# Changes to a nanobody against a winged helix-turn-helix regulator

The target is a winged helix-turn-helix transcriptional regulator from Micrococcales.

Target sequence, possibly a single domain: MLVLLALGERSRRWGELRREVEGISEKMLASTLRTLADDGLVLREAQPTIPPRVDYRLTELGHEVSARLVPLMDLVMDVTEDTSPLASRRP

Starting nanobody, numbered sequentially along the chain: QVQLQESGGGLVQAGGSLRLSCAASGQTFSIEEMGWFRQAPGKEREFVALINLGSGITYYADSVQGRFTISRDNAETTVYLQMNSLKPEDTAVYYCAATVVIGGMSEEDVDYWGQGTQVTVSS

Predicted structure:
Amino acid sequence: MLVLLALGERSRRWGELRREVEGISEKMLASTLRTLADDGLVLREAQPTIPPRVDYRLTELGHEVSARLVPLMDLVMDVTEDTSPLASRRP
Amino acid sequence: QVQLQESGGGLVQAGGSLRLSCAASGQTFSIEEMGWFRQAPGKEREFVALINLGSGITYYADSVQGRFTISRDNAETTVYLQMNSLKPEDTAVYYCAATVVIGGMSEEDVDYWGQGTQVTVSS
Repeated sequence: MLVLLALGERSRRWGELRREVEGISEKMLASTLRTLADDGLVLREAQPTIPPRVDYRLTELGHEVSARLVPLMDLVMDVTEDTSPLASRRP
Repeated sequence: QVQLQESGGGLVQAGGSLRLSCAASGQTFSIEEMGWFRQAPGKEREFVALINLGSGITYYADSVQGRFTISRDNAETTVYLQMNSLKPEDTAVYYCAATVVIGGMSEEDVDYWGQGTQVTVSS
């Protein structure tokens, strides 16, 4: 996932991420970041500037996922979570 | 997408007041913050004020603190900038700005810009 790779190098400001992750809308990027934060892979940090700004960075789990190449981690997670017919039955 | 339309600019004497409006249209449900920037001739665009549309919390540049007030109309996704005690230094094109994240009102991070409205303060 391009968002995890972009954050693996360093924390990034909202606008940096928007420019780095091409091909998706700002709405979709904001939604993706919220999902990654809810899943514990990304941390949103508010900076005490004027105007305030938000930076995004990987959590320890996020770094582990990013470092192991997302496709390989996805495969391992699918196997350990048992991507069974039950999961696919629930579209 | 989102379109922003400013209004209310014009010519005013020093010490006077103006009220700017910015109406957002389109997919406005995703907007988290709105605010104002300004650009004087030959200068870089600078932050003026912002408001969080959900919480109502506001922030101001030091140069306008105490003189300008940003406010919102939640029903219409519209923000206002009340500018009092205007000085010739306030002369600039004022731009409405909007973002889809909280904390995205740094100039490089703004998602949507208006076309700008001229404010001229004569001495």

Every structure here is predicted, and every binding outcome is inferred from those models rather than measured.

## Trial 1: Ser106Tyr

Ser106Tyr, in CDR3, makes a better predicted binder than the starting design. The serine only grazes target Pro51 and Arg53, whereas the tyrosine lies against both and hydrogen-bonds to target Thr49 and the Pro51 backbone. Its reach and flat ring probably outweigh the losses elsewhere, which include a main-chain hydrogen bond between binder Gly103 and target Val54. This design becomes the template for further changes.

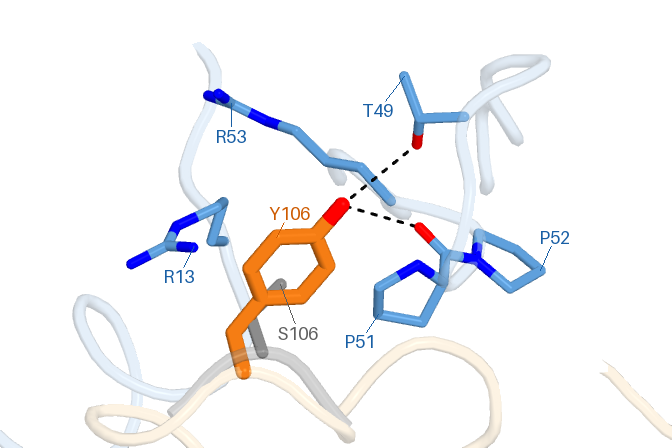
Ser106Tyr, with the old side chain gray, the new one orange, and target Arg13, Thr49, Pro51, Pro52 and Arg53 blue. Dashes in these pictures mark polar contacts in a single prediction; the description keeps to bonds found in a majority of the models.

## Trial 2: Leu50Phe

With Leu50Phe in CDR2, the design ranks far lower than the template. Leucine rests on target Pro51, but phenylalanine finds no lasting contact, suggesting that the larger ring fits poorly here. CDR3 contacts shift too: binder Ile102 picks up target Arg44, while binder Asp109 loses its packing on target Gly15 and its main-chain hydrogen bond to target Arg18. Leu50 stays.

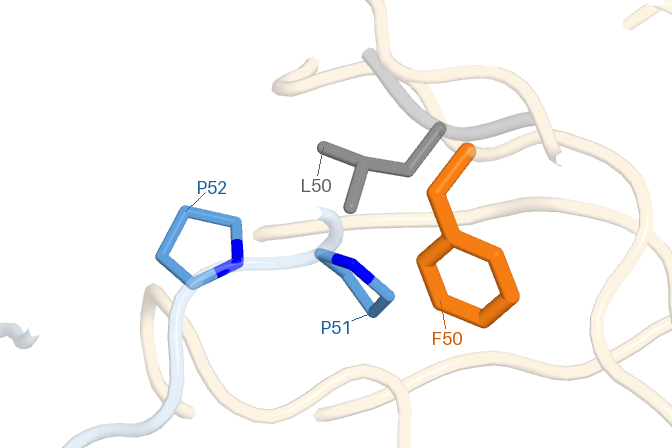
Leu50Phe beside target Pro51 and Pro52.

## Trial 3: Ser30Val

Ser30Val, in CDR1, leaves predicted binding essentially unchanged. Either side chain sits against target Lys27, so the serine hydroxyl seems dispensable. Binder Glu32 loses its salt bridge to target Arg34, and binder Val101 comes off target Ala30, with no evident net cost. The template keeps serine.

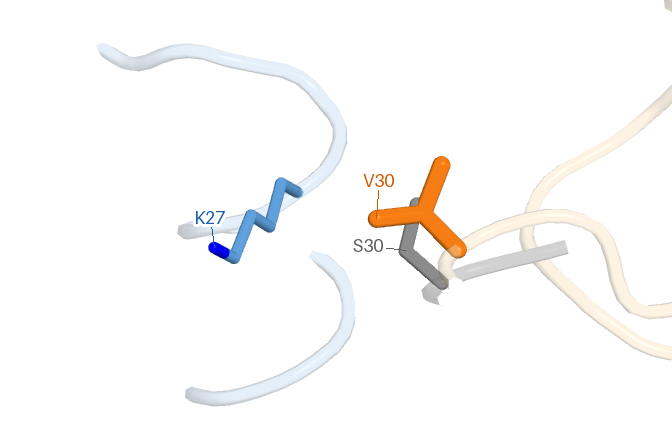
Ser30Val next to target Lys27.

## Trial 4: Glu32Tyr

The CDR1 change Glu32Tyr is predicted to diminish binding. Glutamate pairs with Arg34 on a target helix, while the neutral tyrosine settles on nothing. Binder Val101 also leaves target Ala30, and the binder's Asp109 backbone loses its hydrogen bond to target Trp14. The missing charge may contribute, but the same salt bridge disappears without penalty in trial 3, so it is unlikely to be the whole explanation. Glu32 is retained.

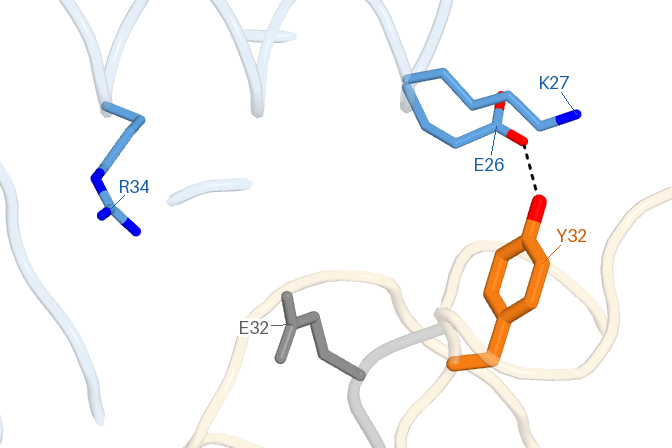
Glu32Tyr with target Glu26, Lys27 and Arg34.

## Trial 5: Ser30Ala and Asp109Gly

Combining Ser30Ala in CDR1 with Asp109Gly in CDR3 gives a far poorer predicted binder, which cannot be placed reliably on the target. In the template, Ser30 touches target Lys27. Asp109 forms a salt bridge with target Arg13, hydrogen-bonds to the target's Gly15 backbone, and uses its own backbone to hold target Trp14 and Arg18. Losing that carboxylate and loosening the loop is the likelier cause, although the changes are not separated. Neither is kept.

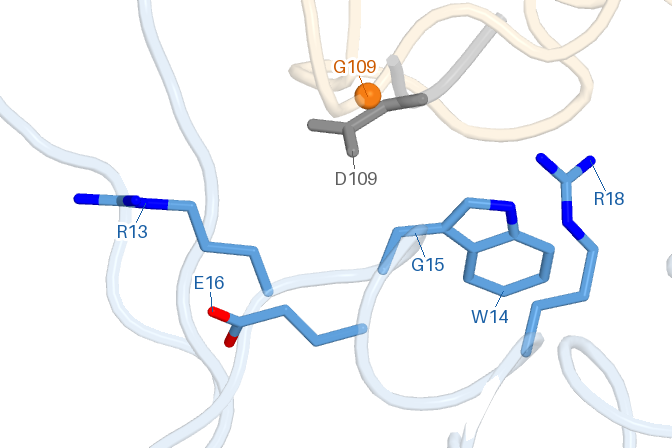
Asp109Gly among target Arg13, Trp14, Gly15, Glu16 and Arg18.

## Trial 6: Glu108Asp and Asp111Glu

The CDR3 pair Glu108Asp and Asp111Glu underperforms badly in silico, leaving no trustworthy model of the complex. The template's Glu108 backbone hydrogen-bonds to target Arg18 and Arg19. Its Asp111 hydrogen-bonds to target Trp14, pairs with Arg18 and lies against Trp14 and Glu26. Both changes preserve charge, so side-chain length appears to matter at one or both positions. The template stands.

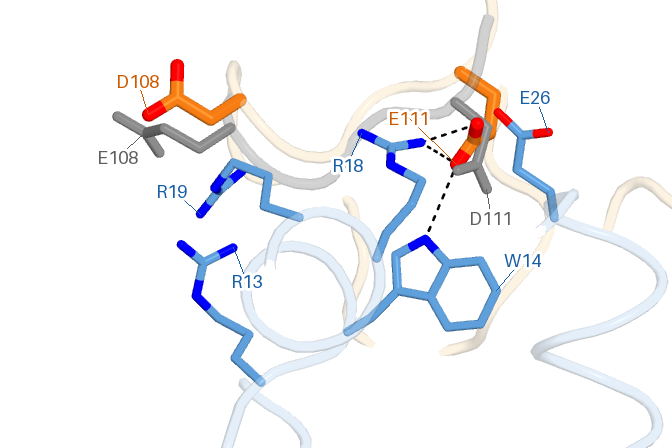
Glu108Asp and Asp111Glu with target Arg13, Trp14, Arg18, Arg19 and Glu26.

## Trial 7: Val110Ile and Tyr112Met

Val110Ile and Tyr112Met, at the end of CDR3, together rank lower. Isoleucine loses valine's light touch on target Arg18, and methionine cannot reproduce the tyrosine's hydrogen bond to target Glu26. The backbone of binder Glu108 and Asp109 gives up hydrogen bonds as well, and binder Asp111 now sits close to the like charge of target Glu26. The disturbance seems to spread along the loop, and both changes are dropped.

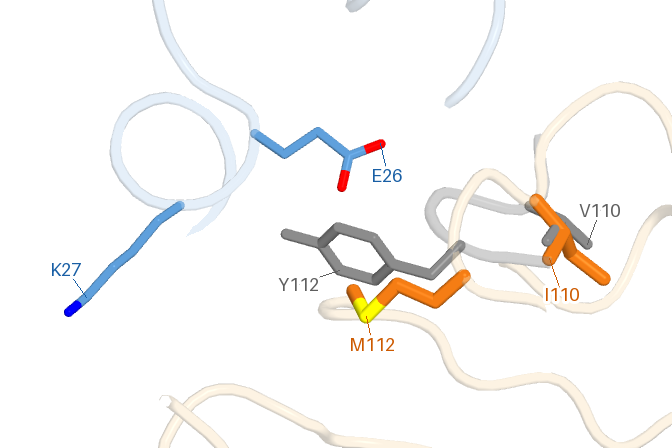
Val110Ile and Tyr112Met with target Glu26 and Lys27.

## Trial 8: Tyr106Ala, Asp109Gly and Tyr112His

A variant carrying Tyr106Ala, Asp109Gly and Tyr112His in CDR3 is predicted to bind more weakly. Alanine still meets target Arg53 but no longer reaches Thr49 or Pro51. Glycine keeps the main-chain bonds to target Trp14 and Arg18 while losing the contacts with Arg13 and Gly15. Histidine preserves the hydrogen bond to target Glu26, which points to the two truncations as the probable cost. None goes forward.

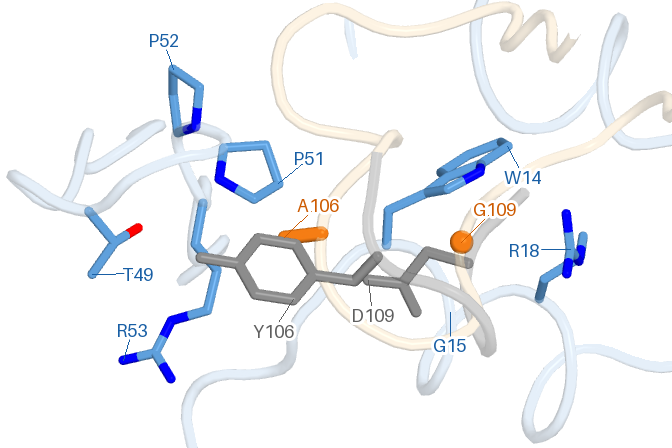
Tyr106Ala and Asp109Gly with target Trp14, Gly15, Arg18, Thr49 and Pro51 to Arg53.

## Trial 9: Tyr106Glu

On its own, Tyr106Glu yields a poorer predicted binder. An acid might be expected to pair with target Arg53, but this one only brushes Arg53 and Pro51, and the tyrosine's hydrogen bonds are gone. The salt bridge from binder Glu32 to target Arg34 also lapses. This target loop apparently prefers a ring with a hydroxyl to a complementary charge, and Tyr106 stays.

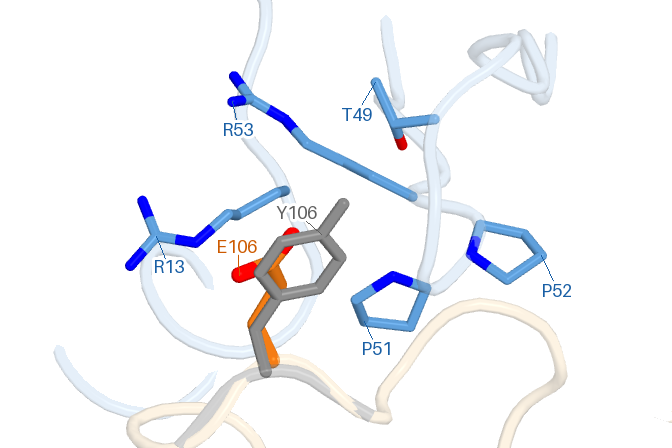
Tyr106Glu near target Arg13, Thr49, Pro51, Pro52 and Arg53.

## Trial 10: Asp109Val, Val110Ile and Asp111Tyr

Asp109Val, Val110Ile and Asp111Tyr, consecutive in CDR3, are together predicted to diminish binding sharply. No dependable pose emerges, so only the old contacts can guide us. Binder Val110 contributes little directly, but the flanking aspartates pair with target Arg13 and Arg18 and hydrogen-bond around Trp14 and Gly15. Neutral replacements plausibly leave this basic patch without partners. The template is unchanged.

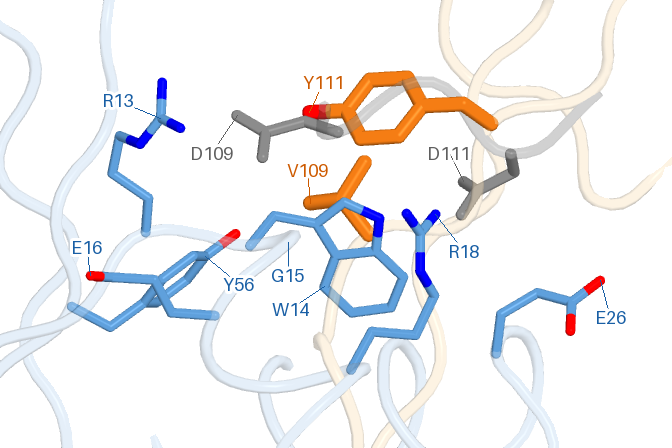
Asp109Val and Asp111Tyr laid onto the template's pose, with target Arg13 to Glu16, Arg18, Glu26 and Tyr56.

## Trial 11: Met105Ala and Asp109Glu

With Met105Ala and Asp109Glu in CDR3, the nanobody underperforms the template in silico. Alanine maintains methionine's contact with target Pro51. Glutamate still engages target Arg13 and Gly15 and adds a salt bridge to Arg53, but its backbone no longer bonds to target Trp14 or Arg18. Elsewhere, binder Tyr59 and Ile102 gain packing while Glu32, Leu50 and Val101 lose contacts. Seating the main chain may matter more than an extra ion pair, though neither change is isolated. Both are set aside.

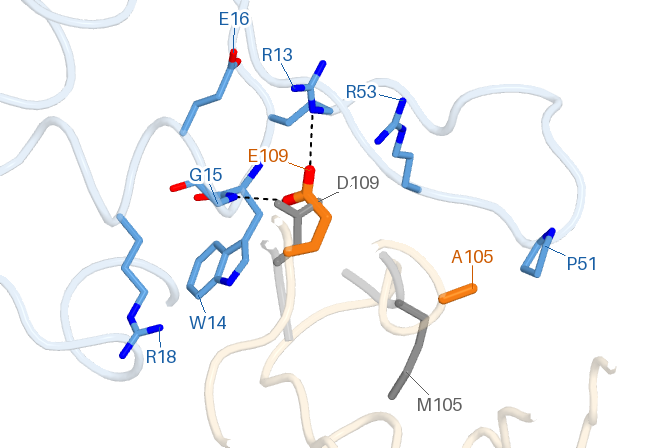
Met105Ala and Asp109Glu with target Arg13 to Glu16, Arg18, Pro51 and Arg53.

## Trial 12: Asp111Gly

The single CDR3 change Asp111Gly ranks lower. Glycine gives up the hydrogen bond and packing with target Trp14 and the salt bridge to Arg18, retaining only a faint touch on Glu26. Its neighbours suffer too: the Asp109 backbone releases target Trp14, and Tyr112 releases target Glu26. The aspartate therefore seems both to grip the target and to organize the loop, and it is kept.

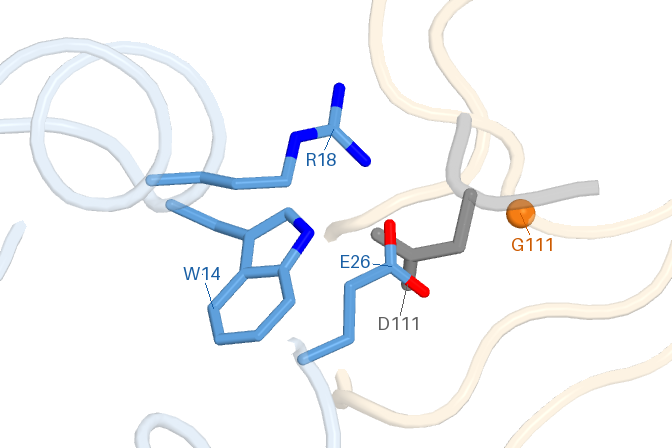
Asp111Gly facing target Trp14, Arg18 and Glu26.

## Trial 13: Tyr59Met, Ile102Leu and Asp111Phe

Tyr59Met in CDR2, with Ile102Leu and Asp111Phe in CDR3, produces a much poorer predicted binder whose position on the target is uncertain. In the template, Tyr59 leans on target Pro52 and Ile102 skims target Val54 and Tyr56. Phenylalanine can supply none of Asp111's polar bonds and adds bulk, making it a reasonable suspect, but the other changes may share the blame. All three are discarded.

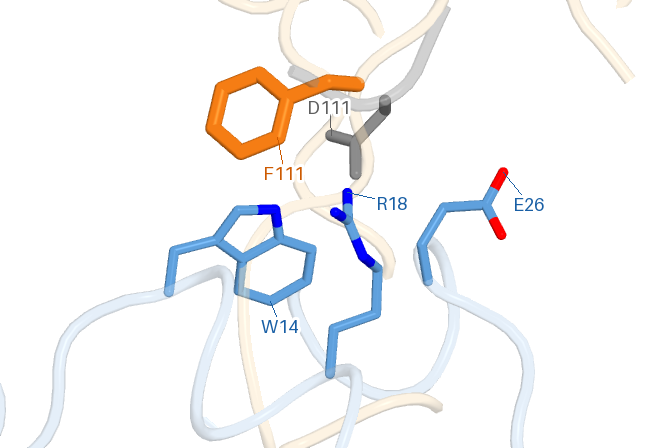
Asp111Phe overlaid on the template's pose, with target Trp14, Arg18 and Glu26.

## Trial 14: Val100Pro, Glu108Arg and Asp109Leu

The CDR3 variant with Val100Pro, Glu108Arg and Asp109Leu is predicted to bind far more weakly, and no convincing complex forms in the model. Proline may distort the backbone where valine fits against target Trp14, Glu26 and Ala30. Arginine brings positive charge toward target Arg18 and Arg19, and leucine removes the acid that pairs with target Arg13. Any of these could hurt, and none is adopted.

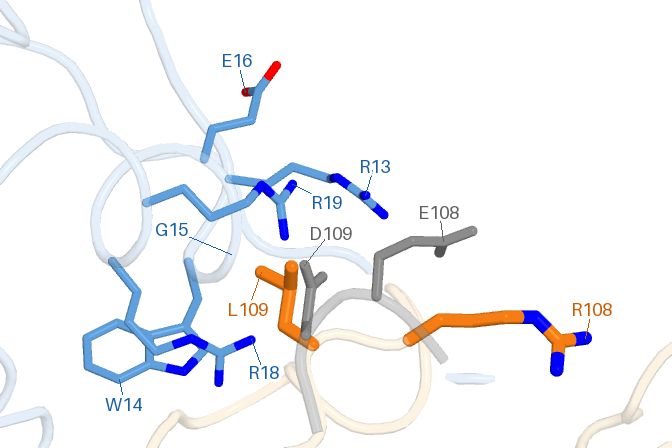
Glu108Arg and Asp109Leu laid onto the template's pose, with target Arg13 to Glu16, Arg18 and Arg19.

## Trial 15: Ser30Tyr and Ile31Leu

Ser30Tyr and Ile31Leu, neighbours in CDR1, together outperform the template in silico. Tyrosine lies against target Lys27 as serine does, and binder residue 31 has no persistent target contact in either form. Binder Tyr59 gains target Ile50, while the Asp109 backbone loses its bond to target Trp14. A ring might cover more of the lysine's aliphatic stem, but the contacts do not really explain the gain. Both changes join Tyr106 in the template.

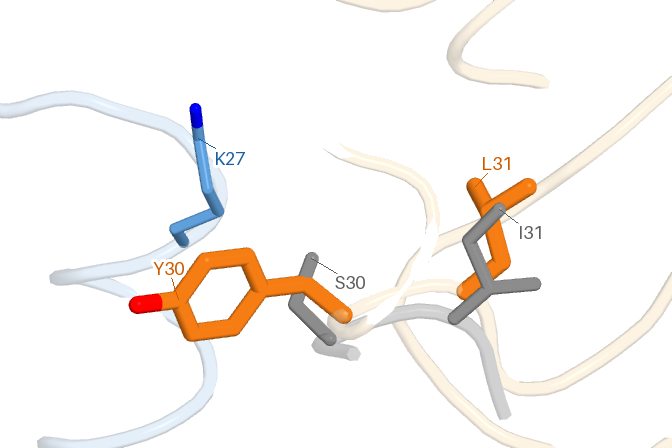
Ser30Tyr and Ile31Leu with target Lys27.

## Trial 16: Leu50Phe and Asp111Gly

Pairing Leu50Phe in CDR2 with Asp111Gly in CDR3 ranks far below the new template, with no reliable binding geometry. The changes replace the leucine on target Pro51 and the aspartate that holds target Trp14 and Arg18. Each is unfavorable alone, in trials 2 and 12, and the altered CDR1 evidently does not rescue the pair. Neither is carried forward.

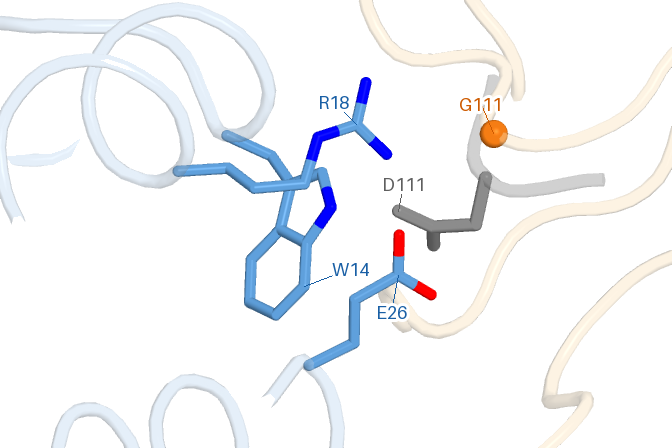
Asp111Gly with target Trp14, Arg18 and Glu26.

## Trial 17: Asn52Glu, Tyr59Thr and Gly104Ala

Asn52Glu and Tyr59Thr in CDR2, together with Gly104Ala in CDR3, are predicted to boost binding. Binder residue 52 makes no stable target contact before or after. Threonine sits on target Pro51 and Pro52, where tyrosine meets Ile50 and Pro52. Alanine adds packing against target Trp14, and the adjacent binder Gly103 regains its main-chain hydrogen bond with target Val54. A closer fit and a less flexible loop could both help, but no single change can take the credit. All three enter the template.

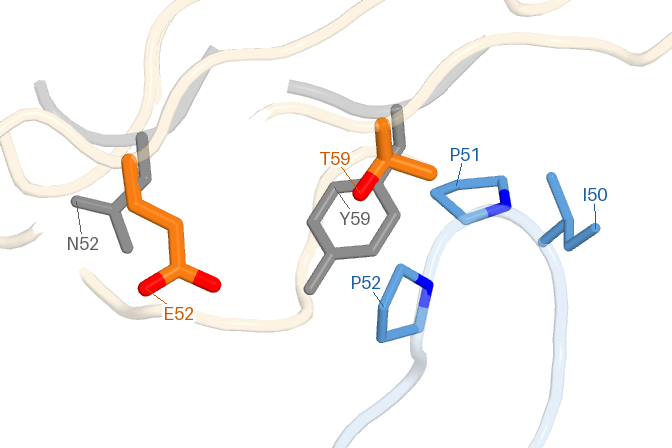
Asn52Glu and Tyr59Thr with target Ile50, Pro51 and Pro52.

## Trial 18: Tyr30Trp, Ile102Asp and Asp109Trp

Tyr30Trp in CDR1, with Ile102Asp and Asp109Trp in CDR3, makes a far poorer predicted binder that cannot be docked with confidence. The template's Tyr30 rests on target Lys27, and its Ile102 lightly touches target Arg44, Val54 and Tyr56. Replacing Asp109 with a bulky indole beside target Arg13 and Gly15 looks the most disruptive, although the trial does not isolate it. The template is retained.

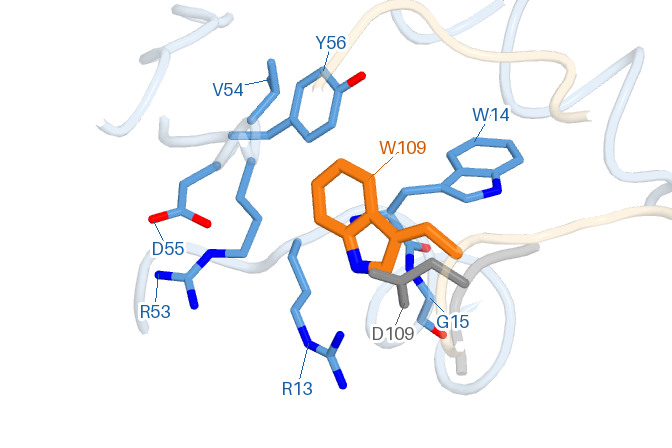
Asp109Trp overlaid on the template's pose, with target Arg13 to Gly15 and Arg53 to Tyr56.

## The final design

The best design overall comes from trial 17 and carries Ser30Tyr, Ile31Leu, Asn52Glu, Tyr59Thr, Gly104Ala and Ser106Tyr. It ranks far higher than the starting nanobody, and its interface is predicted with moderate confidence.

Final sequence: QVQLQESGGGLVQAGGSLRLSCAASGQTFYLEEMGWFRQAPGKEREFVALIELGSGITTYADSVQGRFTISRDNAETTVYLQMNSLKPEDTAVYYCAATVVIGAMYEEDVDYWGQGTQVTVSS

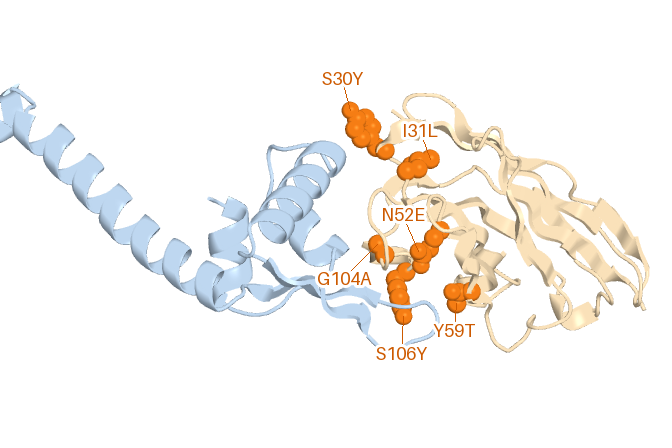
The final complex, with the target pale blue, the binder pale orange, and side chains that differ from the start as orange spheres.

## What this target wants from a binder

The predictions favor an acidic CDR3 segment, binder residues 108 to 111, with its backbone seated against target Trp14, Arg18 and Arg19. Short aspartates suit positions 109 and 111, pairing with target Arg13 and Arg18 respectively. The evidence for Asp111 includes a single change, whereas Asp109 is only altered in combinations, all of which rank lower. Nearby, binder Val100, Val101 and Ala104 offer small nonpolar surfaces to target Trp14, and binder Tyr112 hydrogen-bonds to target Glu26.

Along target Thr49 to Arg53, the models prefer tyrosine at binder position 106 to serine or glutamate, probably because it both packs and hydrogen-bonds. Binder Phe47 and Thr59 cover the prolines there. In CDR1, Glu32 pairs with target Arg34 and Tyr30 lies on target Lys27, though Tyr30, like Thr59, is supported only as part of a group.

The predictions argue against phenylalanine at binder position 50, tyrosine at 32, and stripping the CDR3 acids or replacing them with hydrophobic bulk. Even variants that exchange aspartate and glutamate rank lower, suggesting that this target needs the charges placed precisely.